Antibody Fv edits against dihydrofolate reductase

Target, dihydrofolate reductase: MIPQEKTIIAAMTADRVIGKDGTIPWHIPEDLKLFKRLTLNNTVIMGRRTFESIGNPLPQRHNIVVSQSLSPQEHFDIVPNISEAIALAEQHLKPIFFIGGACIYDEALPLVDRLVISWIKGKFEGDTYFPEVDFTEWVVQGRRMYDQFEHVMYRRRTAADSKNPLNQKRT

Starting Fv, with heavy (H:) and light (L:) chains each numbered sequentially: VH: QVQLVESGGGLVQPGGSLRLSCAASGLTLRNYYMNWVRQAPGKGLEWVSVISVEGKTYYADSVKGRFTISRHNSKNTLYLEMNSLRPEDTAVYYCARLNRYLLFSMDVWGQGTTVTVSS VL: DIQLTQSPSSLSASVGDRVTITCQASQDKIDNLNWYQQKPGKAPKLLIYDESYRMTGVPSRFSASGSGTDFTFTISSLQPEDIATYYCQHVDESPLLGVTFGGGTKVEIK

Here is the predicted structure of the unmutated complex.
Amino acid sequence: MIPQEKTIIAAMTADRVIGKDGTIPWHIPEDLKLFKRLTLNNTVIMGRRTFESIGNPLPQRHNIVVSQSLSPQEHFDIVPNISEAIALAEQHLKPIFFIGGACIYDEALPLVDRLVISWIKGKFEGDTYFPEVDFTEWVVQGRRMYDQFEHVMYRRRTAADSKNPLNQKRT
Amino acid sequence: QVQLVESGGGLVQPGGSLRLSCAASGLTLRNYYMNWVRQAPGKGLEWVSVISVEGKTYYADSVKGRFTISRHNSKNTLYLEMNSLRPEDTAVYYCARLNRYLLFSMDVWGQGTTVTVSS
Amino acid sequence: DIQLTQSPSSLSASVGDRVTITCQASQDKIDNLNWYQQKPGKAPKLLIYDESYRMTGVPSRFSASGSGTDFTFTISSLQPEDIATYYCQHVDESPLLGVTFGGGTKVEIK
């Protein structure tokens, strides 16, 4: 049995700001279009506050909300913890995306195969942060520069990677 | 469960003023771009104004300088202050949530409040 | 600024008929066009966002497509509850400056 790929998808500043006052503090429509394109028809796992910030189940995706306080509702699934979210998601045989917030990212980080990060240009005040990442454990698979952000795809480093020269990458 | 409720409409003479309110429940207004959209009797929808999450405001040319959009985060309420009202401002006024995660579509609407500007 | 022209302005059709509404943009720079249903005496309801993506819970008889300046909204088999005025809409995303609605298409059952 081949497990579904697990990805964290996030947008953050260089100092890891992901939110302020329960929402993202920037206006970057192009990043939101990439987010839709990457997650469409797949499974998205999020925490309660992220679900409330988004404000609707994301159309044409399998929406799973991690919460111990929300009642079951139509059009999305509610589970009490991330382990149950993953177990439910794997029944659908689709790629799995962890879409926030900070607690979900922290719990997902040891479990995922890939990071897809939009590195937001500029300075923004924040009260919510992405967990610290040891980027020596990750290999850049691709990147693209946009006007307001750099979009970078990472995969987790393997033993074979640790023996290669690293002239292709900088932190 | 998610609801927007407008109030403050009524009959007013040309040149007069009104303040519309939009109370939100089941959602936190601060998380969203919030709009006013109006519909004159028998006519189509006309966008009036938006306030962004950052608090920036934008207005249709037809109301610029006369209308002011604002919000009060602790009351979870959106406002439209309308001054120097004209007969052509007669409409049903809706508040609407603009959702960035749905590519700036308007996914939640209030029921509307009626403003009549007449001598 | 982009203007949206809907056609027809009104139509009358029978239950079960296929209904097609068009929305034409004044410029070919639209990459996020939305469709709303407004039933008589009610507030508008978002049906389709970003040209073709149905909102969760919207019946599959509603569909939309298009690109560039020409966009189409279709009801594959008209039902009595579909009596409404339908609007297309564009939002200027960068910077967020404003919203443009089409003039609307009133759909009635004959």
């Amino acid at each position: 049995m081949i497990p579904q790929e697990k990805t964290i998808i996030a947008a953050m500043t260089a100092d890891r700001v992901i939110g302020k006052d329960g929402t993202i503090p920037w206006h970057i429509p192009e990043d939101l279009k990439l987010f839709k394109r990457l997650t469409l028809n797949n499974t998205v796992i999020m925490g309660r506050r992220t679900f409330e910030s988004i404000g609707n189940p994301l159309p044409q995706r399998h929406n799973i909300v991690v919460s111990q306080s929300l009642s079951p509702q139509e059009h999305f699934d509610i589970v009490p913890n991330i382990s149950e979210a993953i177990a439910l998601a794997e029944q659908h045989l689709k790629p799995i995306f962890f879409i926030g917030g900070a607690c979900i990212y922290d719990e997902a980080l040891p479990l995922v195969d890939r990071l897809v990060i939009s590195w937001i240009k500029g300075k923004f005040e924040g009260d919510t942060y992405f967990p610290e990442v040891d980027f020596t454990e990750w290999v850049v698979q691709g990147r693209r520069m946009y006007d307001q952000f750099e979009h970078v795809m990472y995969r987790r480093r393997t033993a074979a990677d640790s023996k290669n020269p690293l002239n292709q990458k900088r932190t | 469960q998610v609801q927007l409720v407008e109030s403050g409409g009524g009959l007013v003479q040309p040149g007069g003023s009104l303040r519309l309110s939009c109370a939100a429940s089941g959602l936190t207004l601060r998380n969203y771009y919030m709009n006013w959209v109006r519909q004159a009797p028998g006519k189509g929808l006309e966008w009036v104004s938006v306030i962004s999450v950052e608090g920036k405001t934008y207005y249709a040319d037809s109301v610029k300088g006369r209308f002011t959009i604002s919000r009060h985060n602790s009351k979870n309420t959106l406002y439209l202050e309308m001054n120097s009202l004209r007969p052509e401002d007669t409409a049903v006024y809706y508040c609407a949530r603009l959702n960035r995660y749905l590519l700036f579509s308007m996914d939640v609407w209030g029921q509307g409040t009626t403003v009549t500007v007449s001598s | 600024d982009i203007q949206l022209t809907q056609s027809p302005s009104s139509l009358s059709a029978s239950v079960g008929d296929r209904v097609t509404i068009t929305c034409q943009a004044s410029q070919d720079k639209i990459d996020n066009l939305n469709w709303y249903q407004q039933k008589p005496g009610k507030a508008p309801k978002l049906l389709i966002y970003d040209e073709s993506y149905r909102m969760t819970g919207v019946p599959s008889r509603f569909s939309a497509s298009g690109s560039g300046t020409d966009f189409t909204f279709t009801i594959s088999s008209l039902q009595p509850e579909d009596i409404a005025t339908y609007y297309c809409q564009h939002v200027d995303e960068s910077p967020l400056l404003g919203v443009t609605f089409g003039g609307g298409t009133k759909v009635e059952i004959k």

Every structure and change in binding described here was computed, not measured.

The first mutant applied H:Y33H/H:Y101R to the starting design, the initial reference. H:Tyr33 had packed against and hydrogen-bonded to target His27, while H:Tyr101 in CDR-H3 lay against target Leu32 and Ile54. The mutant was predicted to underperform the reference by a wide margin. No reliable bound structure emerged, but a charged arginine plausibly suited those aliphatic neighbors poorly.

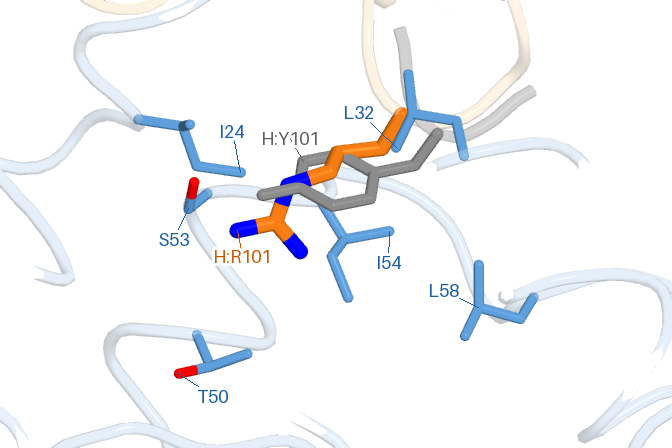
H:Y101R near target Leu32 and Ile54, with the old side chain gray, the new one orange and target residues blue. Each close-up shows one of several predicted models, with close polar atoms joined by dashes; the text goes by what most predictions agree on, which may be fewer bonds.

H:N31A/H:Y101I changed the same tyrosine along with a CDR-H1 asparagine that touched target Thr23. Predicted binding worsened sharply, and the Fv could not be placed with confidence. Isoleucine is hydrophobic, so that property alone may have been insufficient at H:101, although the alanine could also have been responsible.

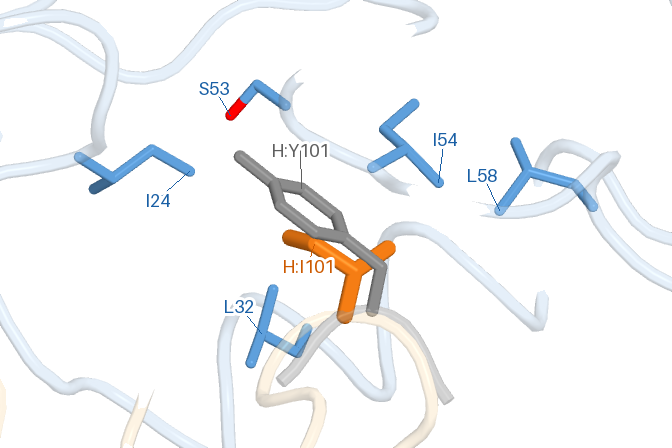
H:Y101I with target Ile24, Leu32, Ile54 and Leu58.

In H:R97L/L:Y53W, the original CDR-H3 arginine had rested on target Gly55 and hydrogen-bonded to its backbone, and the CDR-L2 tyrosine had contacted target Lys36 and Leu40. Introducing these edits was expected to weaken binding greatly. The new contacts were uncertain. Leucine's side chain cannot donate a hydrogen bond, and tryptophan may have been too bulky.

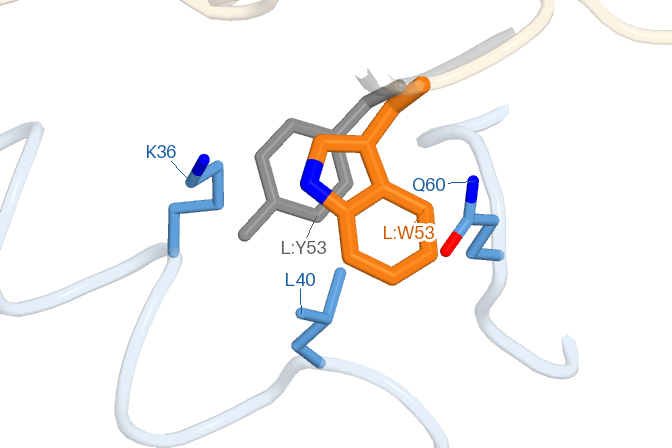
L:Y53W laid onto the reference pose, beside target Lys36, Leu40 and Gln60.

Next came H:R100W/L:S94T. H:Arg100 in CDR-H3 had hydrogen-bonded to target Thr23 and the backbone of Ile24 and Trp26, also packing against Ile24; L:Ser94 in CDR-L3 had no persistent contact. Modelled association was strongly disfavored relative to the reference. With no dependable pose to inspect, loss of the arginine's hydrogen-bond network seemed the likelier cause.

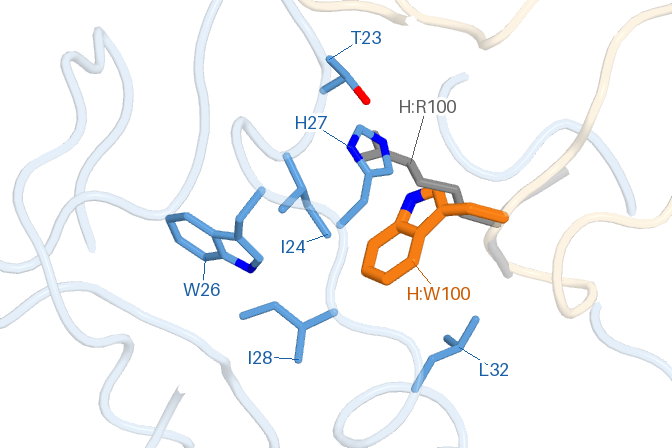
H:R100W beside target Thr23, Ile24, Trp26 and His27.

The binder was then altered by H:Y101F/L:Y49D, replacing the tyrosine on target Leu32 and Ile54 and a framework tyrosine that lay against target Lys36 and Pro59 and hydrogen-bonded to Arg61. Its predicted grip loosened greatly, leaving the arrangement unresolved. Phenylalanine removed only a hydroxyl whereas aspartate removed a whole ring, which made L:49 suspect without clearing H:101.

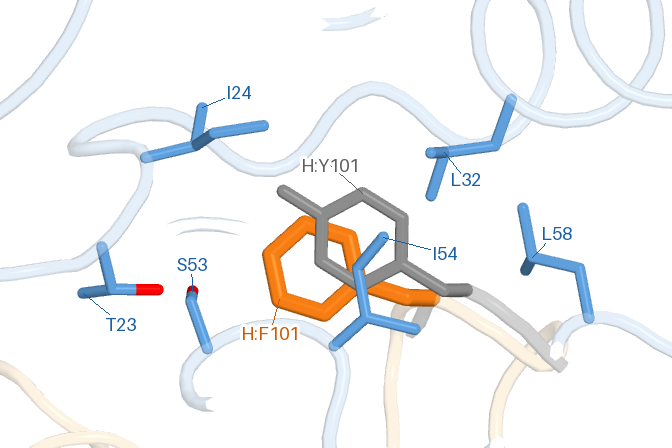
H:Y101F with target Leu32, Ser53 and Ile54.

H:N99G/H:Y101K replaced a CDR-H3 asparagine that hydrogen-bonded to the backbone of target Ile54, plus the tyrosine packed against that same residue. This mutant was computed to fall far short of the reference and gave no trustworthy complex. Glycine may have cost the bond and slackened the loop, while lysine brought charge to a nonpolar patch.

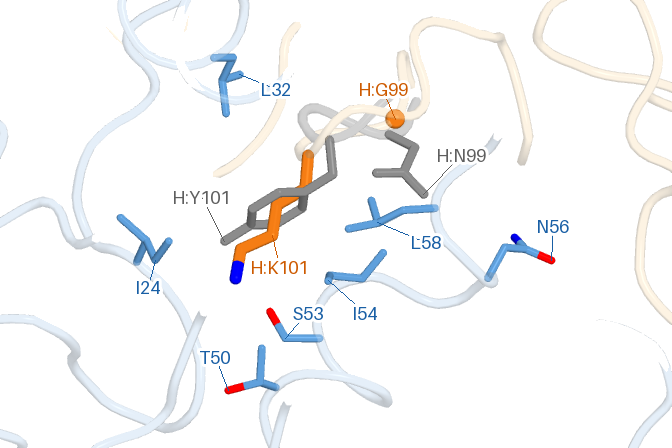
H:N99G/H:Y101K near target Leu32, Ile54 and Asn56.

H:L103V/L:T56D edited a CDR-H3 leucine nestled against target Leu32, Lys33 and Lys36, and a CDR-L2 threonine touching target His75. Modelled binding became much worse, with no settled orientation. The shorter valine perhaps failed to reach the target helix, and aspartate may have packed less well than threonine.

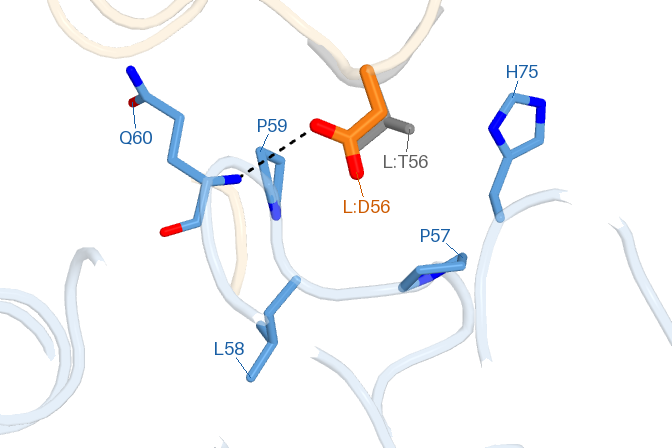
L:T56D with target Pro59, Gln60 and His75.

H:N31D/H:Y101H returned to the asparagine on target Thr23 and the tyrosine on target Leu32 and Ile54. With these edits introduced, binding was predicted to weaken severely. Contacts could not be assigned reliably. Histidine kept an aromatic ring, but a smaller, more polar one that probably covered the hydrophobic patch less well.

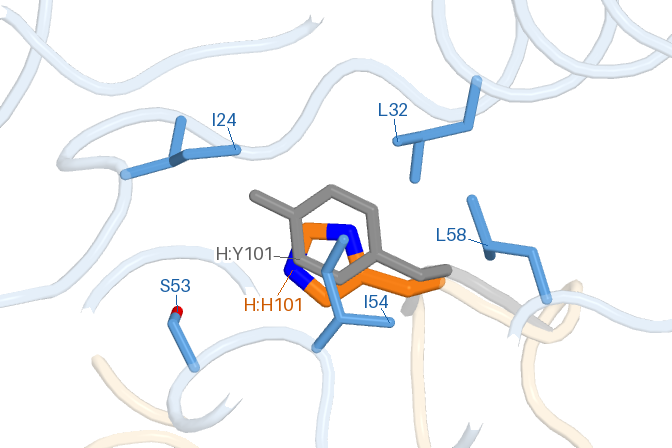
H:Y101H among target Ile24, Leu32, Ser53 and Ile54.

H:D107Y/L:Y49R exchanged the CDR-H3 aspartate hydrogen-bonded to target Asn56 and the framework tyrosine contacting target Lys36, Pro59 and Arg61. Computed association was heavily disfavored against the reference, and the geometry was uncertain. Like aspartate earlier, arginine removed the ring at L:49, suggesting that packing mattered there beyond charge. Added bulk at H:107 could also have contributed.

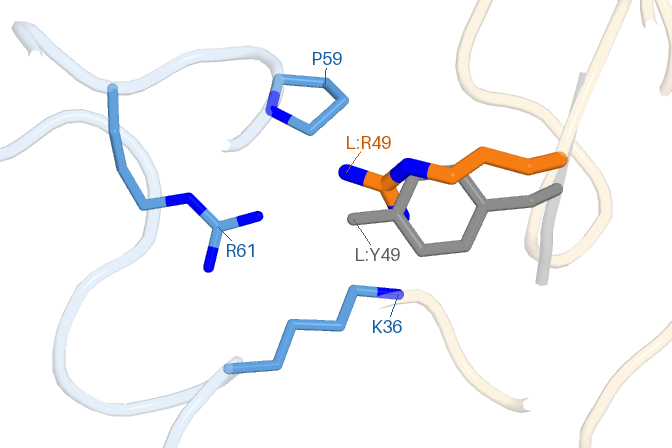
L:Y49R with target Lys36, Pro59 and Arg61.

Another mutant carried H:F104Y/L:E93I. H:Phe104 in CDR-H3 had lain against target His27, Pro29 and Leu32. L:Glu93 in CDR-L3 had touched target Pro29, formed a salt bridge with Lys33 and hydrogen-bonded through its own backbone to His27. The predicted grip tightened, and this mutant became the reference.

H:Tyr104 kept the ring's packing and added a hydrogen bond to target His27, while H:Tyr33 stopped packing there. L:Ile93 retained the backbone bond and the proline contact. It gave up the salt bridge, but L:Asp50 formed one with target Lys33. The new hydroxyl and a nonpolar neighbor for proline may both have helped; their effects were not separated.

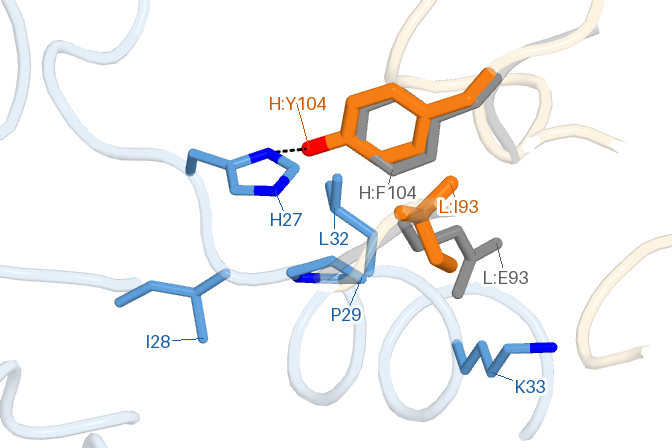
H:F104Y/L:E93I with target His27, Pro29, Leu32 and Lys33.

On this background, H:L103Y/L:Y49E replaced the leucine against target Leu32, Lys33 and Lys36 and the tyrosine against target Lys36, Pro59 and Arg61. The mutant was predicted to bind far less well than the reference and lacked a credible pose. Tyrosine may have crowded the helix, and a complementary charge at L:49 was possibly again a poor substitute for a ring.

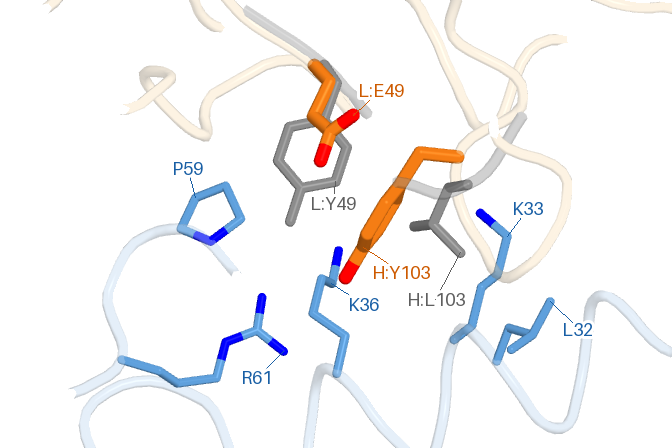
H:L103Y/L:Y49E laid onto the reference pose, near target Leu32, Lys36, Pro59 and Arg61.

H:Y101H/L:L96Q changed the tyrosine on target Leu32 and Ile54 together with a CDR-L3 leucine that only grazed target His27. Computed binding deteriorated greatly. H:His101 packed against target Ile24 and Ile54 and hydrogen-bonded to Ser53, but left Leu32; L:Gln96 made no lasting contact.

Elsewhere, H:Tyr33 and H:Arg100 gained contacts with target His27, while H:Asn31, H:Arg100 and H:Leu103 lost packing against target Thr23, Ile24 and Lys36, respectively. The new contacts apparently did not repay the lost packing.

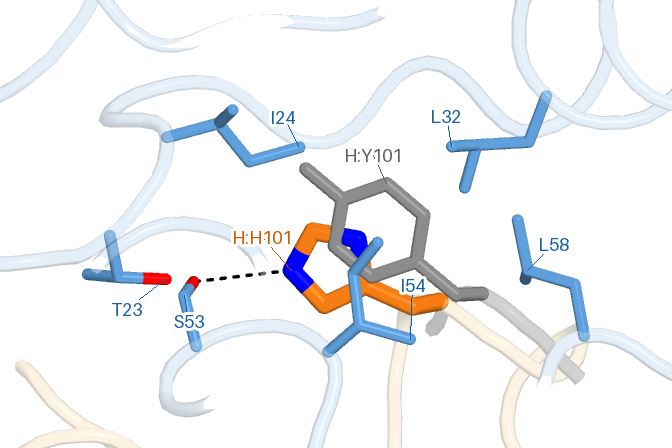
H:Y101H beside target Thr23, Ile24, Leu32, Ser53 and Ile54.

H:R100L/L:I93E replaced the arginine bonded to target Thr23, Ile24 and Trp26, and restored glutamate where isoleucine met target His27 and Pro29. Once the pair was introduced, binding was expected to be much weaker. H:Leu100 rested against target Ile24 and His27 without hydrogen bonds. L:Glu93 kept only the Pro29 contact, and neither it nor L:Asp50 bridged to target Lys33. Losing these polar anchors probably explained the decline.

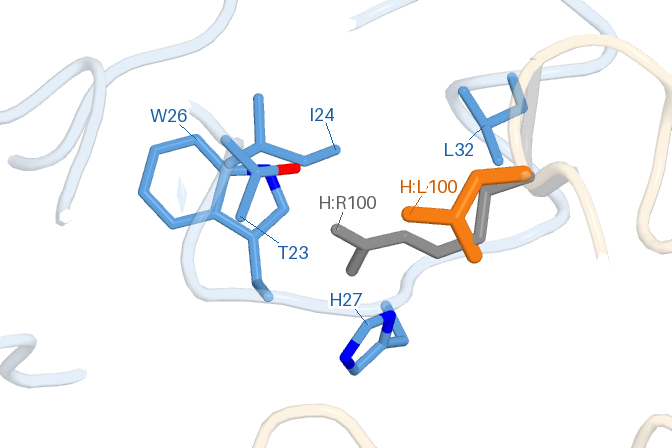
H:R100L with target Thr23, Ile24, Trp26 and His27.

H:D107T/L:D50G removed the aspartate bonded to target Asn56 and the CDR-L2 aspartate paired with target Lys33 and Lys36. Predicted association was far less favorable than for the reference. No convincing structure resulted, but glycine presumably deprived the lysines of a countercharge, and threonine may not have reproduced the bond to Asn56.

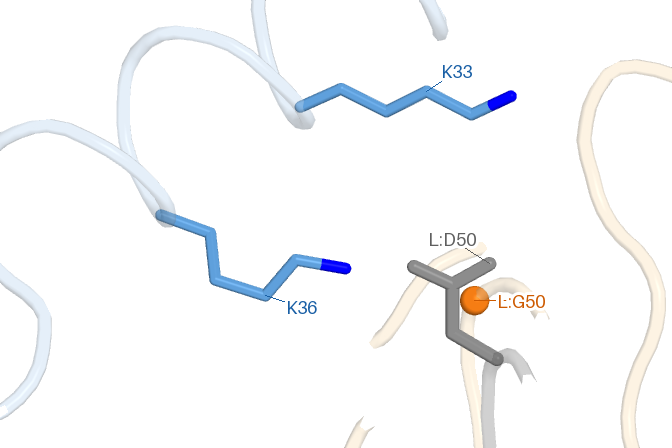
L:D50G with target Lys33 and Lys36.

L:Y53K/L:M55F lay entirely in CDR-L2, where the tyrosine contacted target Lys36 and Leu40 and the methionine brushed target Asn56 and Pro59. The modelled grip was greatly loosened, and the binding mode was unclear. The new lysine might have been repelled by target Lys36, or the rigid phenylalanine might have fitted poorly where methionine could flex.

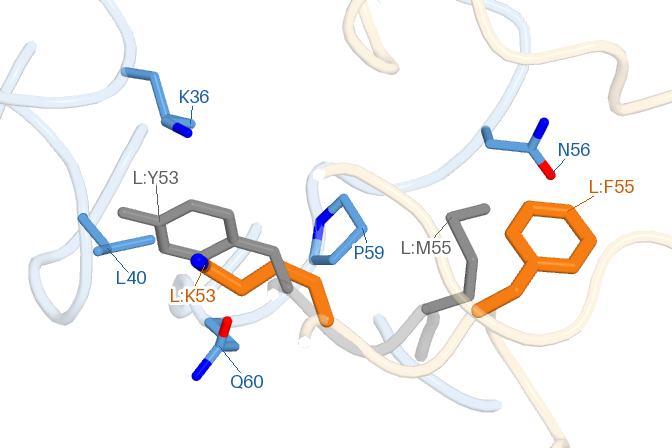
L:Y53K/L:M55F near target Lys36, Leu40, Asn56 and Pro59.

H:S52W/L:Y53T changed a CDR-H2 serine with no steady partner and, again, the tyrosine against target Lys36 and Leu40. The mutant was predicted to outbind the reference by a wide margin and replaced it.

H:Trp52 reached target His27 and packed against it. L:Thr53 gave up target Leu40 but hydrogen-bonded to Lys36 and packed against Lys36 and Gln60. Nearby, L:Asp50 gained packing on target Lys36, and the backbone of L:Arg54 bonded to target Gln60. The indole probably filled unused space, while a small, neutral threonine may have let CDR-L2 settle closer than tyrosine, tryptophan or lysine allowed. Neither edit could be credited alone.

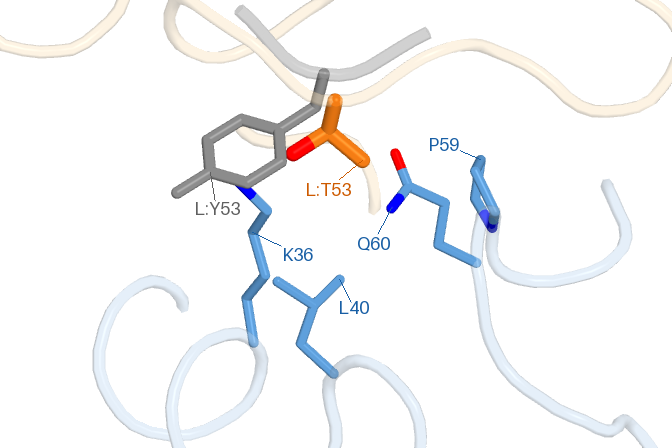
L:Y53T with target Lys36, Leu40, Pro59 and Gln60.

The best design overall carried H:S52W/H:F104Y/L:Y53T/L:E93I, had a confidently modelled interface and was predicted to bind far better than the start.

Final sequence: VH: QVQLVESGGGLVQPGGSLRLSCAASGLTLRNYYMNWVRQAPGKGLEWVSVIWVEGKTYYADSVKGRFTISRHNSKNTLYLEMNSLRPEDTAVYYCARLNRYLLYSMDVWGQGTTVTVSS VL: DIQLTQSPSSLSASVGDRVTITCQASQDKIDNLNWYQQKPGKAPKLLIYDESTRMTGVPSRFSASGSGTDFTFTISSLQPEDIATYYCQHVDISPLLGVTFGGGTKVEIK

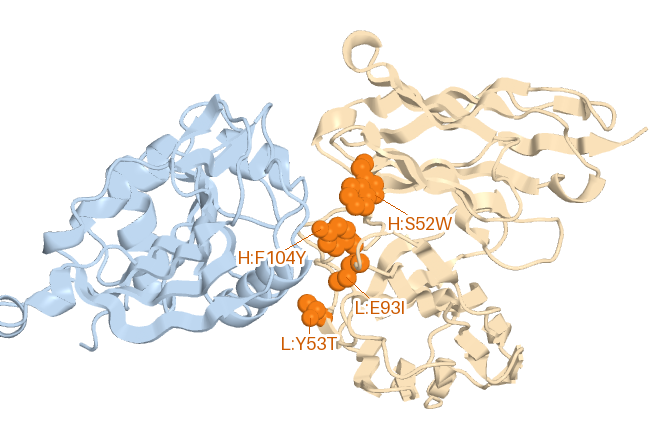
The final complex, with the target pale blue, the binder pale orange and side chains differing from the start as orange spheres.

Because all edits came in pairs, the preferences at individual positions remained inferences. The predictions favored a CDR-H3 combining hydrogen bonds to target loops with nonpolar cover for the adjoining helices. H:Arg100 bonded to target Thr23 and nearby backbone, while H:Arg97, H:Asn99 and H:Asp107 held the target stretch from Ile54 to Asn56. A full-sized ring at H:Tyr101 covered target Leu32 and Ile54, and the medium aliphatic H:Leu103 met Leu32 and Lys33.

Around target His27 and Pro29, the favored design offered aromatic and nonpolar surfaces: H:Trp52, L:Ile93 and the hydrogen-bonding H:Tyr33 and H:Tyr104. On the target's basic side, it offered an acid at L:50 for Lys33 and Lys36, a tyrosine at L:49 for Lys36, Pro59 and Arg61, and a small, neutral hydrogen-bonding residue at L:53 for Lys36 and Gln60.

The predictions argued against charge at H:101 or L:49, hydrophobic replacements for H:Arg97 or H:Arg100, resizing H:Leu103, removing the aspartates at H:107 and L:50, and large or positive residues at L:53. Every mutant that replaced H:Tyr101 fared far worse, even with phenylalanine. What they favored was keeping these anchors and adding packing and hydrogen bonds around target His27, Lys36 and Gln60.